Researcher: The target is eukaryotic translation initiation factor 5A from Mollusca.

Target sequence: MADIDHEETFEGADSGASQTYPQQCSALRKNGYVVLKNRPCKIVEMSTSKTGKHGHAKVHLVGIDLFNNKKYEDICPSTHNMNVPNVKRTDYQLVNISEGYLSLMDDSGDVRDDLKLPDTDIGKEMQERFENDEQILVTVMKAMDEEMPIGVKNSKE

Starting minibinder: MSSERREELEEIYRELERMKHRALERFRFLMNAGAPEEIQRRQLRIIRLINALIDEVRRELRAAQ

In silico complex, binder last:
């Protein structure tokens, strides 16, 4: 809906006030986001089918949970709304790793230390590069009250 | 652990936290000013060392509780 430009509204009003926004099912796209079974998911497959004799369109959605990687599916009438999570990515300077936790500094200089070092190849990379005194950024993804480090990159890239 | 020792560790912890705060402020300044990469890495290493000391003191305080 052009007169309901959610992108501009949400970008200008970004906050914890709205974790999701409604979107017509027919407007969802592969590689976009959707809430399935109360989980924030990335859409990996979509198909449309007609059910019944007169072609009432249904959209079959397959999504992968952004945080636990579980697969979820749902079927939505094309004209009905689905919730779309606001997904935010923030880069932080990695300033410490201690007792399995990251200390991450934002642009204002505030430090958070509530996120765990991932038990994955990315977490191993963070640890190794930090121990080598590399200046790195950690990308943190946030959606629906959950946050997770999802990447690492050089501070000057 | 004696109460005198605990009080000493708590004071050391507070001093280390203040040093950490100042070191982080300096790191932010160096990044924003575009200081040479070696200088920025050295400051990050200083922060890492301060955090290691804080972790040691924190561990001792937790073990005594």
């Amino acid at each position: 809906m052009a007169d309901i430009d959610h992108e501009e509204t949400f970008e200008g009003a970004d906050s914890g006030a709205s974790q999701t926004y409604p979107q017509q099912c027919s407007a969802l796209r592969k590689n976009g986001y959707v809430v399935l079974k109360n989980r924030p998911c990335k859409i990996v497959e979509m198909s449309t089918s007609k059910t019944g004799k007169h072609g009432h369109a249904k959209v079959h959605l397959v999504g992968i949970d952004l945080f636990n990687n579980k697969k979820y599916e749902d079927i939505c009438p094309s004209t009905h709304n689905m919730n779309v999570p606001n997904v935010k990515r923030t880069d932080y300077q990695l300033v410490n790793i201690s007792e399995g936790y990251l200390s991450l500094m934002d642009d204002s200089g505030d430090v958070r230390d509530d996120l765990k070092l991932p038990d994955t190849d990315i977490g191993k990379e963070m640890q190794e590069r930090f121990e080598n005194d590399e200046q790195i950024l950690v990308t943190v993804m946030k959606a629906m009250d959950e946050e997770m480090p999802i990447g690492v990159k050089n501070s000057k890239e | 652990m004696s109460s005198e020792r605990r009080e000493e560790l708590e004071e050391i912890y507070r001093e280390l936290e203040r040093m950490k705060h100042r070191a982080l402020e300096r790191f932010r300044f160096l990044m924003n000013a575009g200081a040479p990469e070696e200088i920025q890495r050295r400051q990050l290493r200083i922060i890492r060392l301060i955090n290691a000391l804080i972790d040691e003191v924190r561990r001792e305080l937790r073990a005594a509780q």

Modeller: All the structures and binding effects here come from computation, not from measurement.

Researcher: What do Met31His and Arg62Asn do to the binder? Met31, on helix 1, packs against target Gln93, and Arg62, on helix 2, forms a salt bridge with target Glu99.

Modeller: The predicted effect is strongly negative, and the variant has no reliable binding pose. Asparagine cannot supply the charge for that bridge, and histidine is more polar than methionine, so either could be responsible.

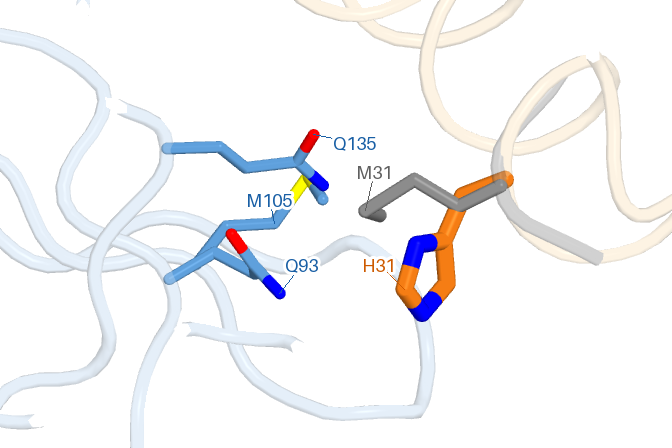
Met31His overlaid on the earlier pose near target Gln93, Met105 and Gln135, with the old side chain gray, the new one orange and target residues blue. Only one of the repeated predictions is pictured each time, with dashes for its possible hydrogen bonds; the text goes by what most predictions agree on, which may be fewer bonds.

Researcher: How about Phe27Ile with Leu44Trp? Phe27, on helix 1, rests on target Val95, Met105 and Gln135, while Leu44, on helix 2, shares Val95 and Gln135.

Modeller: The variant ranks about level with the starting design, which stays the current lead. Ile27 only grazes Met105, but Trp44 covers target Gln93, Val95 and Gln135. The larger ring may make up for the packing that isoleucine gives away.

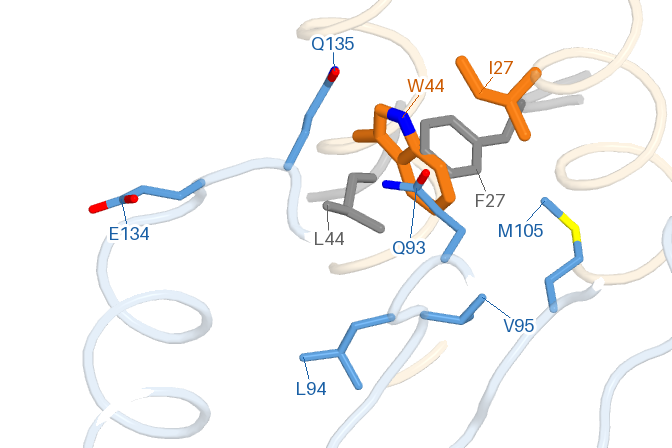
Phe27Ile and Leu44Trp beside target Gln93, Val95, Met105 and Gln135.

Researcher: And Gln40Leu with Arg41Met, both on helix 2? Gln40 hydrogen-bonds to target Gln135, and Arg41 brushes target Asp133 and Glu134.

Modeller: The pair is predicted to weaken binding, and its placement is uncertain. Leucine's side chain cannot hydrogen-bond, and methionine removes a positive charge beside an acidic loop. Both plausibly suit this polar patch less well.

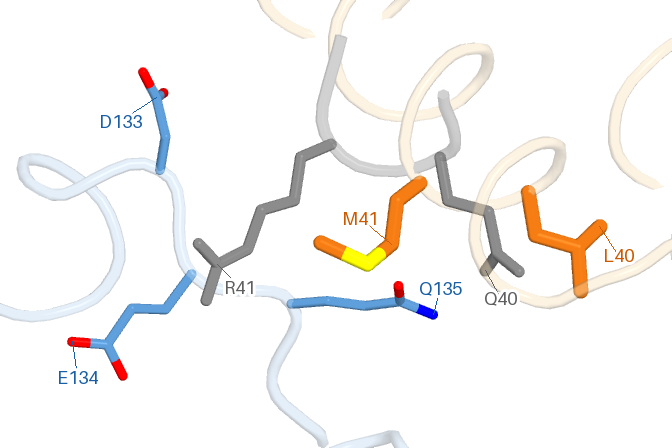
Gln40Leu and Arg41Met near target Asp133, Glu134 and Gln135.

Researcher: What about Leu44Gln with Asp55Tyr? Leu44 contacts target Val95 and Gln135. Asp55, further along helix 2, hydrogen-bonds to target Ser98 but lies near the like charge of Glu99.

Modeller: That is a large predicted loss, with no dependable pose. Any relief of charge repulsion may be outweighed by putting a polar amide against Val95 or by disturbing the bond to Ser98.

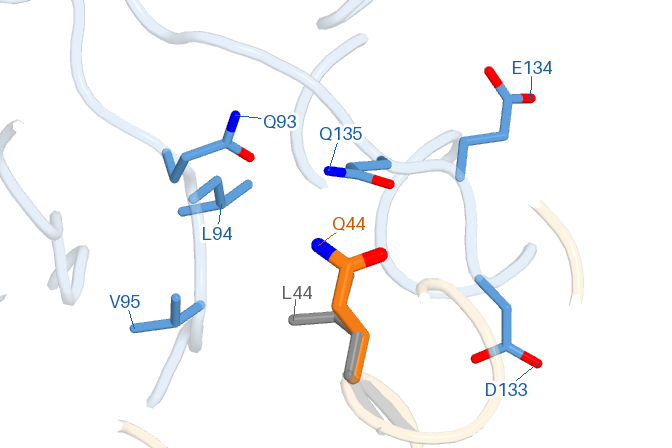
Leu44Gln overlaid on the earlier pose near target Gln93, Val95 and Gln135.

Researcher: Take Met31Ile alone, where the methionine lies against target Gln93.

Modeller: It is computed to be favorable and becomes the current lead. Ile31 packs on the same Gln93, so the contacts don't explain the gain. A branched, less flexible side chain may pay less to settle into place.

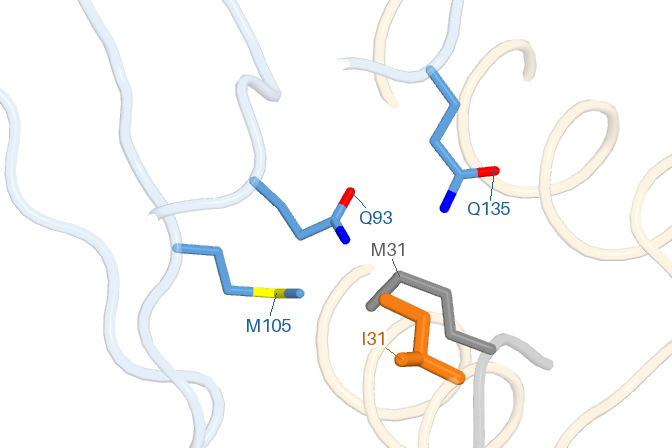
Met31Ile beside target Gln93, Met105 and Gln135.

Researcher: With Ile31 in place, what do Gln40Ser and Leu44Phe do? Gln40 bonds to target Gln135, and Leu44 packs on Val95 and Gln135.

Modeller: The variant ranks lower. Ser40 keeps the hydrogen bond, while Phe44 trades Gln135 for target Phe130 and Asp133, still touching Val95. Binder Arg48 loses a hydrogen bond to the Phe130 backbone, so the ring may be crowding it, although the serine could also contribute.

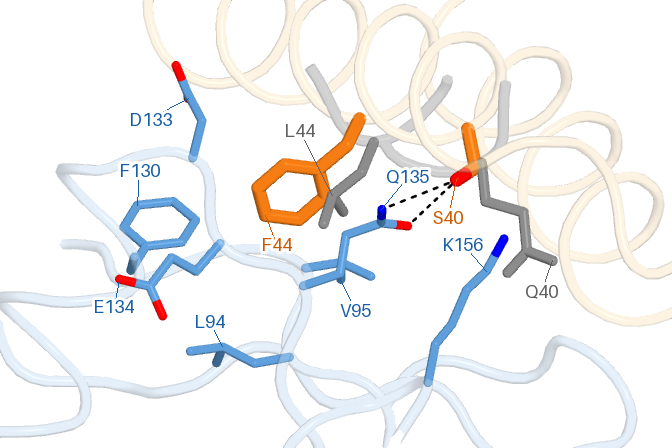
Gln40Ser and Leu44Phe near target Val95, Phe130, Asp133 and Gln135.

Researcher: What happens with Arg28Glu and Arg62Asn? In the current lead, Arg28 on helix 1 packs on target Met105, Asp107 and Gly109 and bonds to the Asp106 backbone. Arg62 pairs with target Glu99.

Modeller: Together they are predicted to weaken binding sharply. Glu28 lies against Met105, Ser108 and Gly109 without the backbone bond, and Asn62 makes no lasting contact. A negative charge beside an acidic loop and a missing salt bridge are both likely costs.

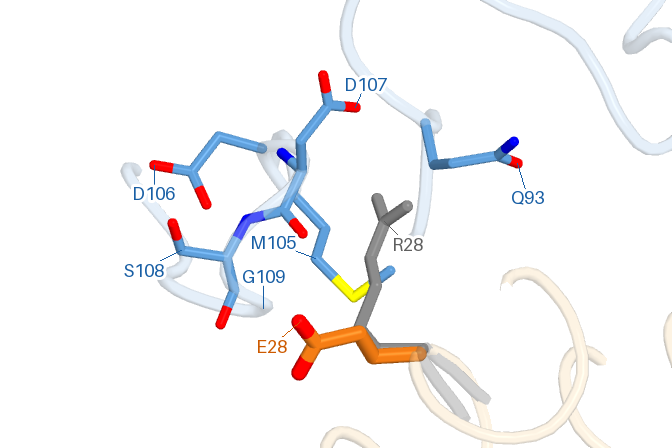
Arg28Glu beside target Met105, Asp106, Asp107, Ser108 and Gly109.

Researcher: And Arg28His with Glu37Val? Arg28 sits on that same target loop, while Glu37, on helix 2, has no stable contact with the target.

Modeller: This brings a predicted gain and gives a new current lead. His28 packs on target Met105, Ser108 and Gly109 and hydrogen-bonds to the backbones of Asp107 and Gly109. Val37 reaches target Lys156. The compact polar ring may fit the loop well, and losing an acid may help against an acidic surface, but the credit cannot be divided.

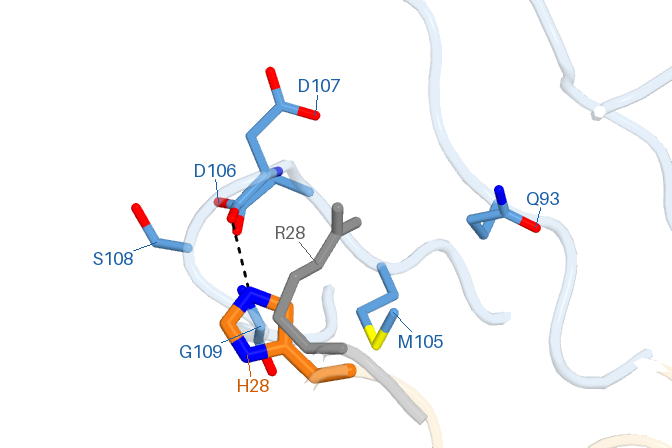
Arg28His beside target Met105, Asp107, Ser108 and Gly109.

Researcher: From there, what about Phe27Trp with Arg41Gln? Phe27 now touches target Gln93, Val95, Met105 and Gln135, and Arg41 bonds to the backbone of target Asp133.

Modeller: They are computed to be highly unfavorable, and no trustworthy pose emerges. Tryptophan may be too bulky for the space among those residues, though this pair alone cannot clear the glutamine.

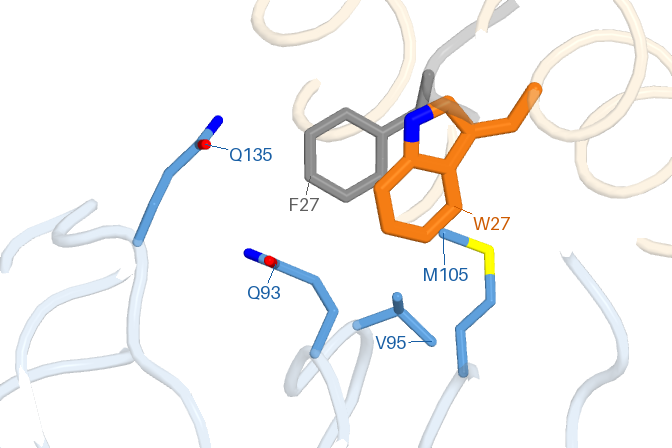
Phe27Trp among target Gln93, Val95, Met105 and Gln135.

Researcher: How do Leu44Lys and Ile47Val fare? Leu44 rests on target Val95 and Gln135, and Ile47, a turn further along helix 2, just grazes Val95.

Modeller: The predicted effect is negative. Lys44 bonds to the backbone of target Glu134 and keeps Gln135 but leaves Val95, which Val47 still only brushes. Binder Phe27 also slips off target Gln93. The new polar contact seems a poor trade for hydrophobic packing.

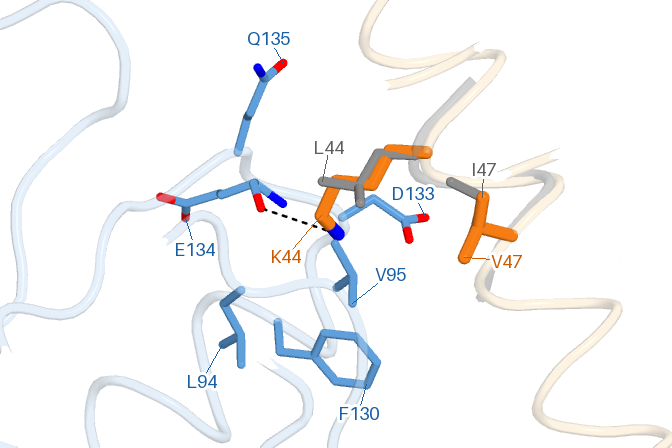
Leu44Lys and Ile47Val near target Val95, Glu134 and Gln135.

Researcher: What does Phe27Asn do by itself? The ring spans target Gln93, Val95, Met105 and Gln135.

Modeller: It ranks far lower. Asn27 hydrogen-bonds to Gln93 but gives up the ring's packing. Binder Ile31 also loses Gln93, and binder Arg48 its bond to target Phe130. As a single substitution, it suggests that hydrophobic bulk here supports the surrounding contacts too.

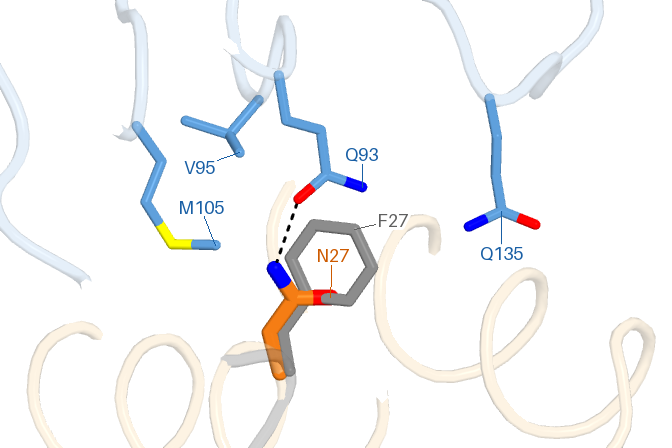
Phe27Asn among target Gln93, Val95, Met105 and Gln135.

Researcher: Consider Arg41Ile with Arg62Lys. Arg41 bonds to the target's Asp133 backbone, and Arg62 bridges to its Glu99.

Modeller: The predicted loss is large, and the binder's position is unresolved. Isoleucine cannot make that side-chain bond. Lysine keeps the charge but is shorter and lacks arginine's forked tip, so charge alone may not be enough, although the two effects are not separated.

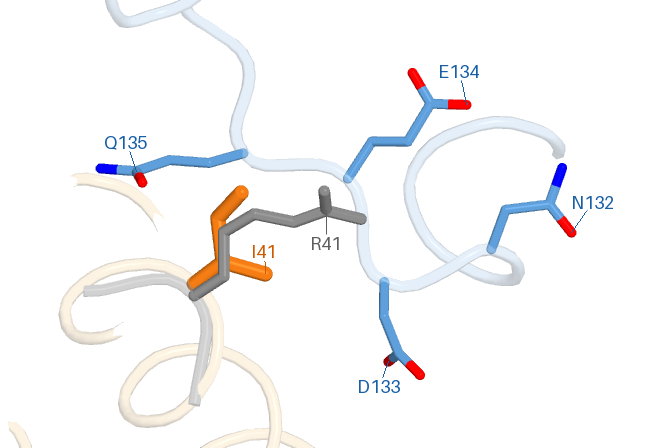
Arg41Ile overlaid on the earlier pose near target Asn132, Asp133, Glu134 and Gln135.

Researcher: And Arg41Gln alone, replacing the arginine that bonds to target Asp133?

Modeller: Predicted binding is essentially unchanged, and the current lead stands. Gln41 merely skims target Gln135, so the backbone bond appears dispensable. That points to the tryptophan as the main problem in the earlier pairing with Phe27Trp.

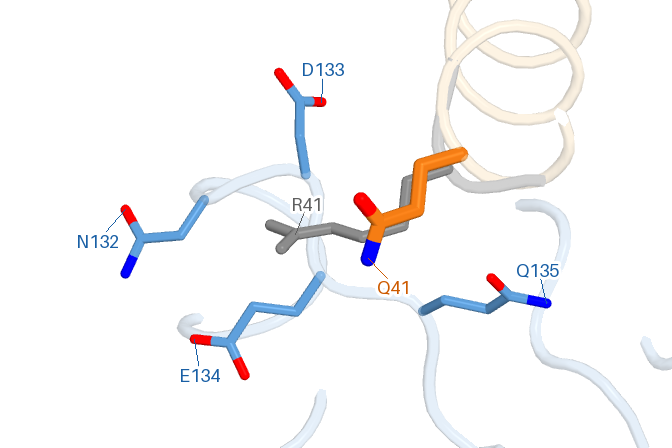
Arg41Gln near target Asn132, Asp133, Glu134 and Gln135.

Researcher: What about Phe27Tyr with Arg41Ile? Phe27 packs among target Gln93, Val95, Met105 and Gln135, and Arg41 reaches the Asp133 backbone.

Modeller: The combination is computed to be unfavorable. Tyr27 keeps the packing and adds hydrogen bonds to Gln93 and Gln135, while Ile41 hardly meets Asp133 and Gln135. The contacts don't readily explain the loss. Burying a hydroxyl may cost more than its bonds return, or isoleucine may suit the polar loop poorly.

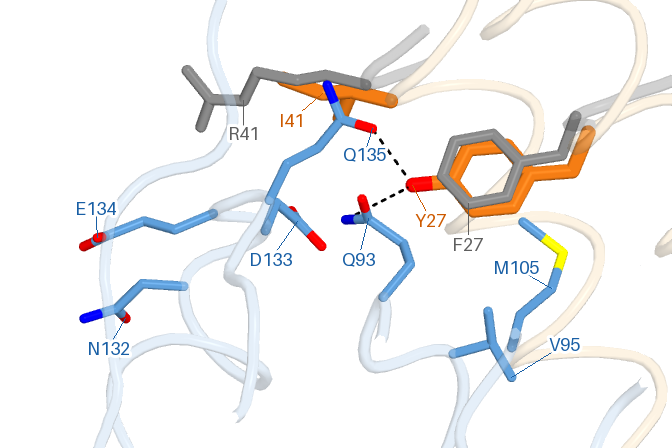
Phe27Tyr and Arg41Ile near target Gln93, Val95, Met105, Asp133 and Gln135.

Researcher: How does Arg48Phe turn out? Arg48, on helix 2, packs on target Phe130, bonds to its backbone and forms a salt bridge with Asp133.

Modeller: It is predicted to weaken binding greatly, and the pose shifts. Phe48 lands on target Val95, Asn96, Ser103 and Val111, while binder Leu24 and Phe27 both lose Val95. Although binder Lys20 gains a salt bridge to target Asp110, arginine's polar contacts seem to be what holds the helices in register.

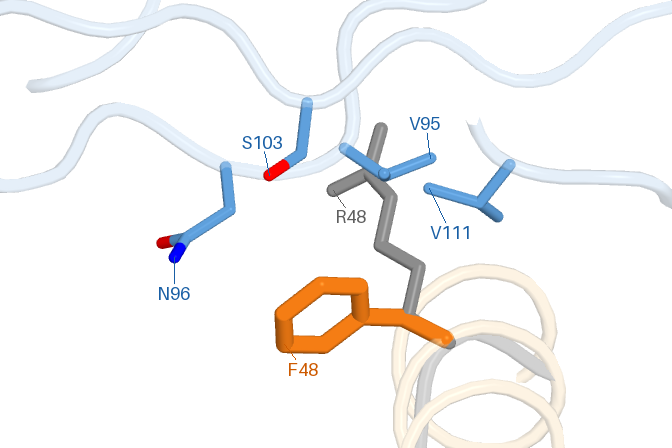
Arg48Phe near target Val95, Asn96, Ser103 and Val111, with the old binder overlaid on the new pose.

Researcher: And Arg48Ala, at that same contact with target Phe130 and Asp133?

Modeller: The predicted effect is heavily negative, with no convincing pose. Alanine adds no bulk that could clash, so the loss probably reflects what arginine itself provides: reach, charge and hydrogen-bond donors.

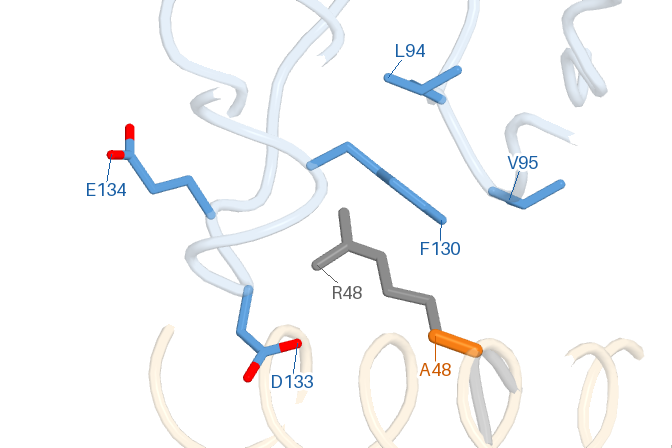
Arg48Ala overlaid on the earlier pose near target Val95, Phe130, Asp133 and Glu134.

Researcher: What of Arg45His with Arg48Ile? Both arginines form salt bridges from helix 2 to target Asp133, and Arg48 also holds Phe130.

Modeller: The variant ranks much lower and adopts a different pose. His45 has no persistent contact, and Ile48 packs on target Val95. Both bridges are gone, but the other Arg48 substitutions suggest that losing this arginine could be enough by itself.

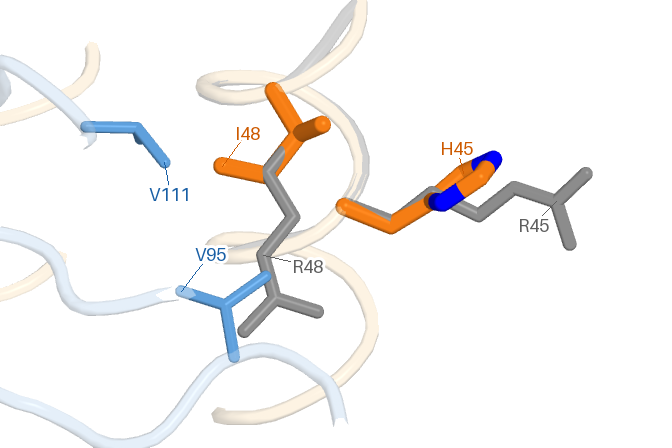
Arg45His and Arg48Ile with target Val95 and Val111, the old binder overlaid on the new pose.

Researcher: How about Leu44Asn with Asn51Thr? Leu44 packs on target Val95 and Gln135, and Asn51, on helix 2, on target Asn96.

Modeller: They produce a large predicted loss. Thr51 keeps Asn96, but Asn44 makes only glancing contact with target Leu94 and Val95. Lost packing at 44 is the likelier cause, in line with the glutamine and lysine variants, though each included another substitution.

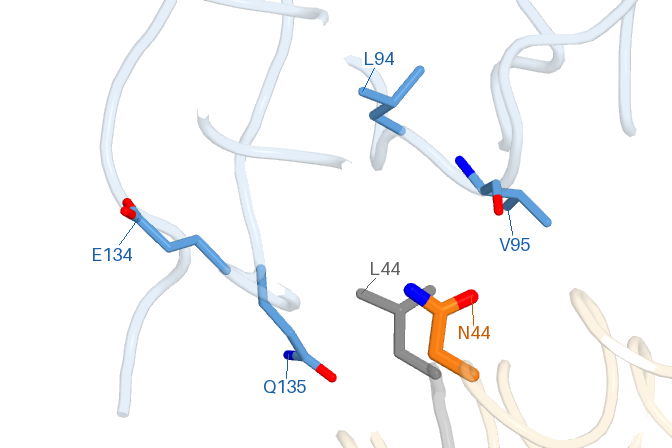
Leu44Asn near target Leu94, Val95, Glu134 and Gln135.

Researcher: And Tyr13Leu with Asn51Tyr? Tyr13, on helix 1, makes no regular contact with the target, and Asn51 rests on target Asn96.

Modeller: The pair is predicted to strengthen binding and becomes the current lead. Leu13 stays off the interface, while Tyr51 spreads over target Val95, Asn96 and Ser103. Binder Phe27 loses Val95, and binder Arg48 swaps its Phe130 bond and Asp133 bridge for bonds to the Leu94 and Val95 backbones. The ring's wider coverage is the likely benefit, though Leu13 could help indirectly.

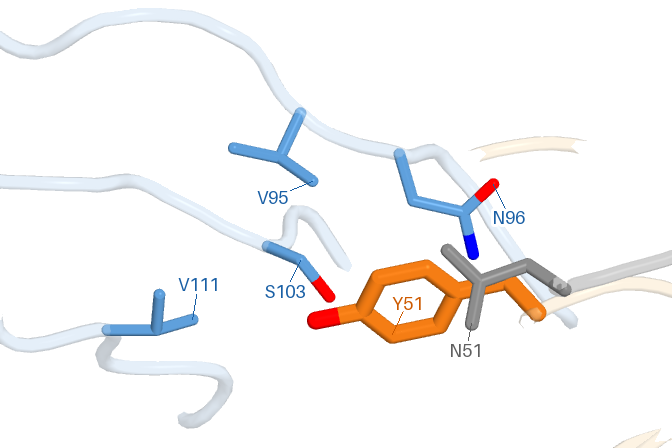
Asn51Tyr beside target Val95, Asn96, Ser103 and Val111.

Researcher: Which design comes out best overall?

Modeller: That one, carrying Tyr13Leu, Arg28His, Met31Ile, Glu37Val and Asn51Tyr. It ranks far higher than the start, and its interface is predicted with confidence.

Final sequence: MSSERREELEEILRELERMKHRALERFHFLINAGAPVEIQRRQLRIIRLIYALIDEVRRELRAAQ

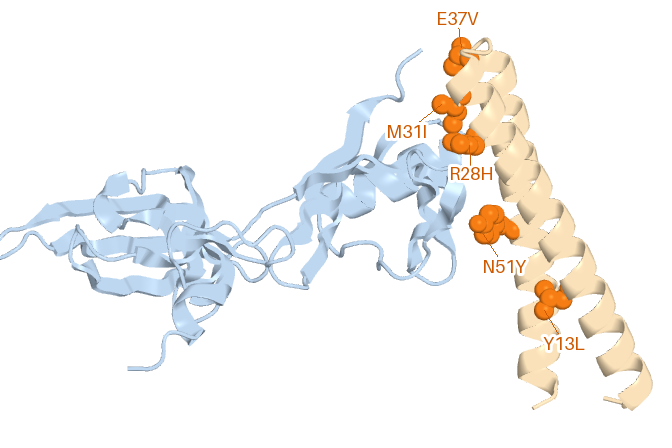
The final complex, with the target pale blue, the binder pale orange and side chains that differ from the start as orange spheres.

Researcher: What does this target want from a binder?

Modeller: The predictions favor hydrophobic cover over the target strands around Gln93, Val95, Met105 and Val111, supplied by binder Leu24, Phe27, Ile31 and Tyr51, with Leu44 against target Gln135. Around that patch, they favor His28 against the backbone of the target's acidic loop and Val37 near its C-terminus, although those arrive together.

Binder Arg48 appears essential, probably as a long hydrogen-bond donor to the target backbone, since the best design does without its salt bridge. That design also keeps binder Arg45 and Arg62 paired with target Asp133 and Glu99, and binder Gln40 and Asp55 bonded to target Gln135 and Ser98. Position 41 tolerates glutamine.

The predictions most clearly disfavor replacing Arg48 or putting a small polar residue at 27. On evidence from paired substitutions, they also argue against tryptophan at 27, polar residues at 44, an acid at 28 and replacing Arg62. An added hydrogen bond does not appear to make up for lost hydrophobic packing.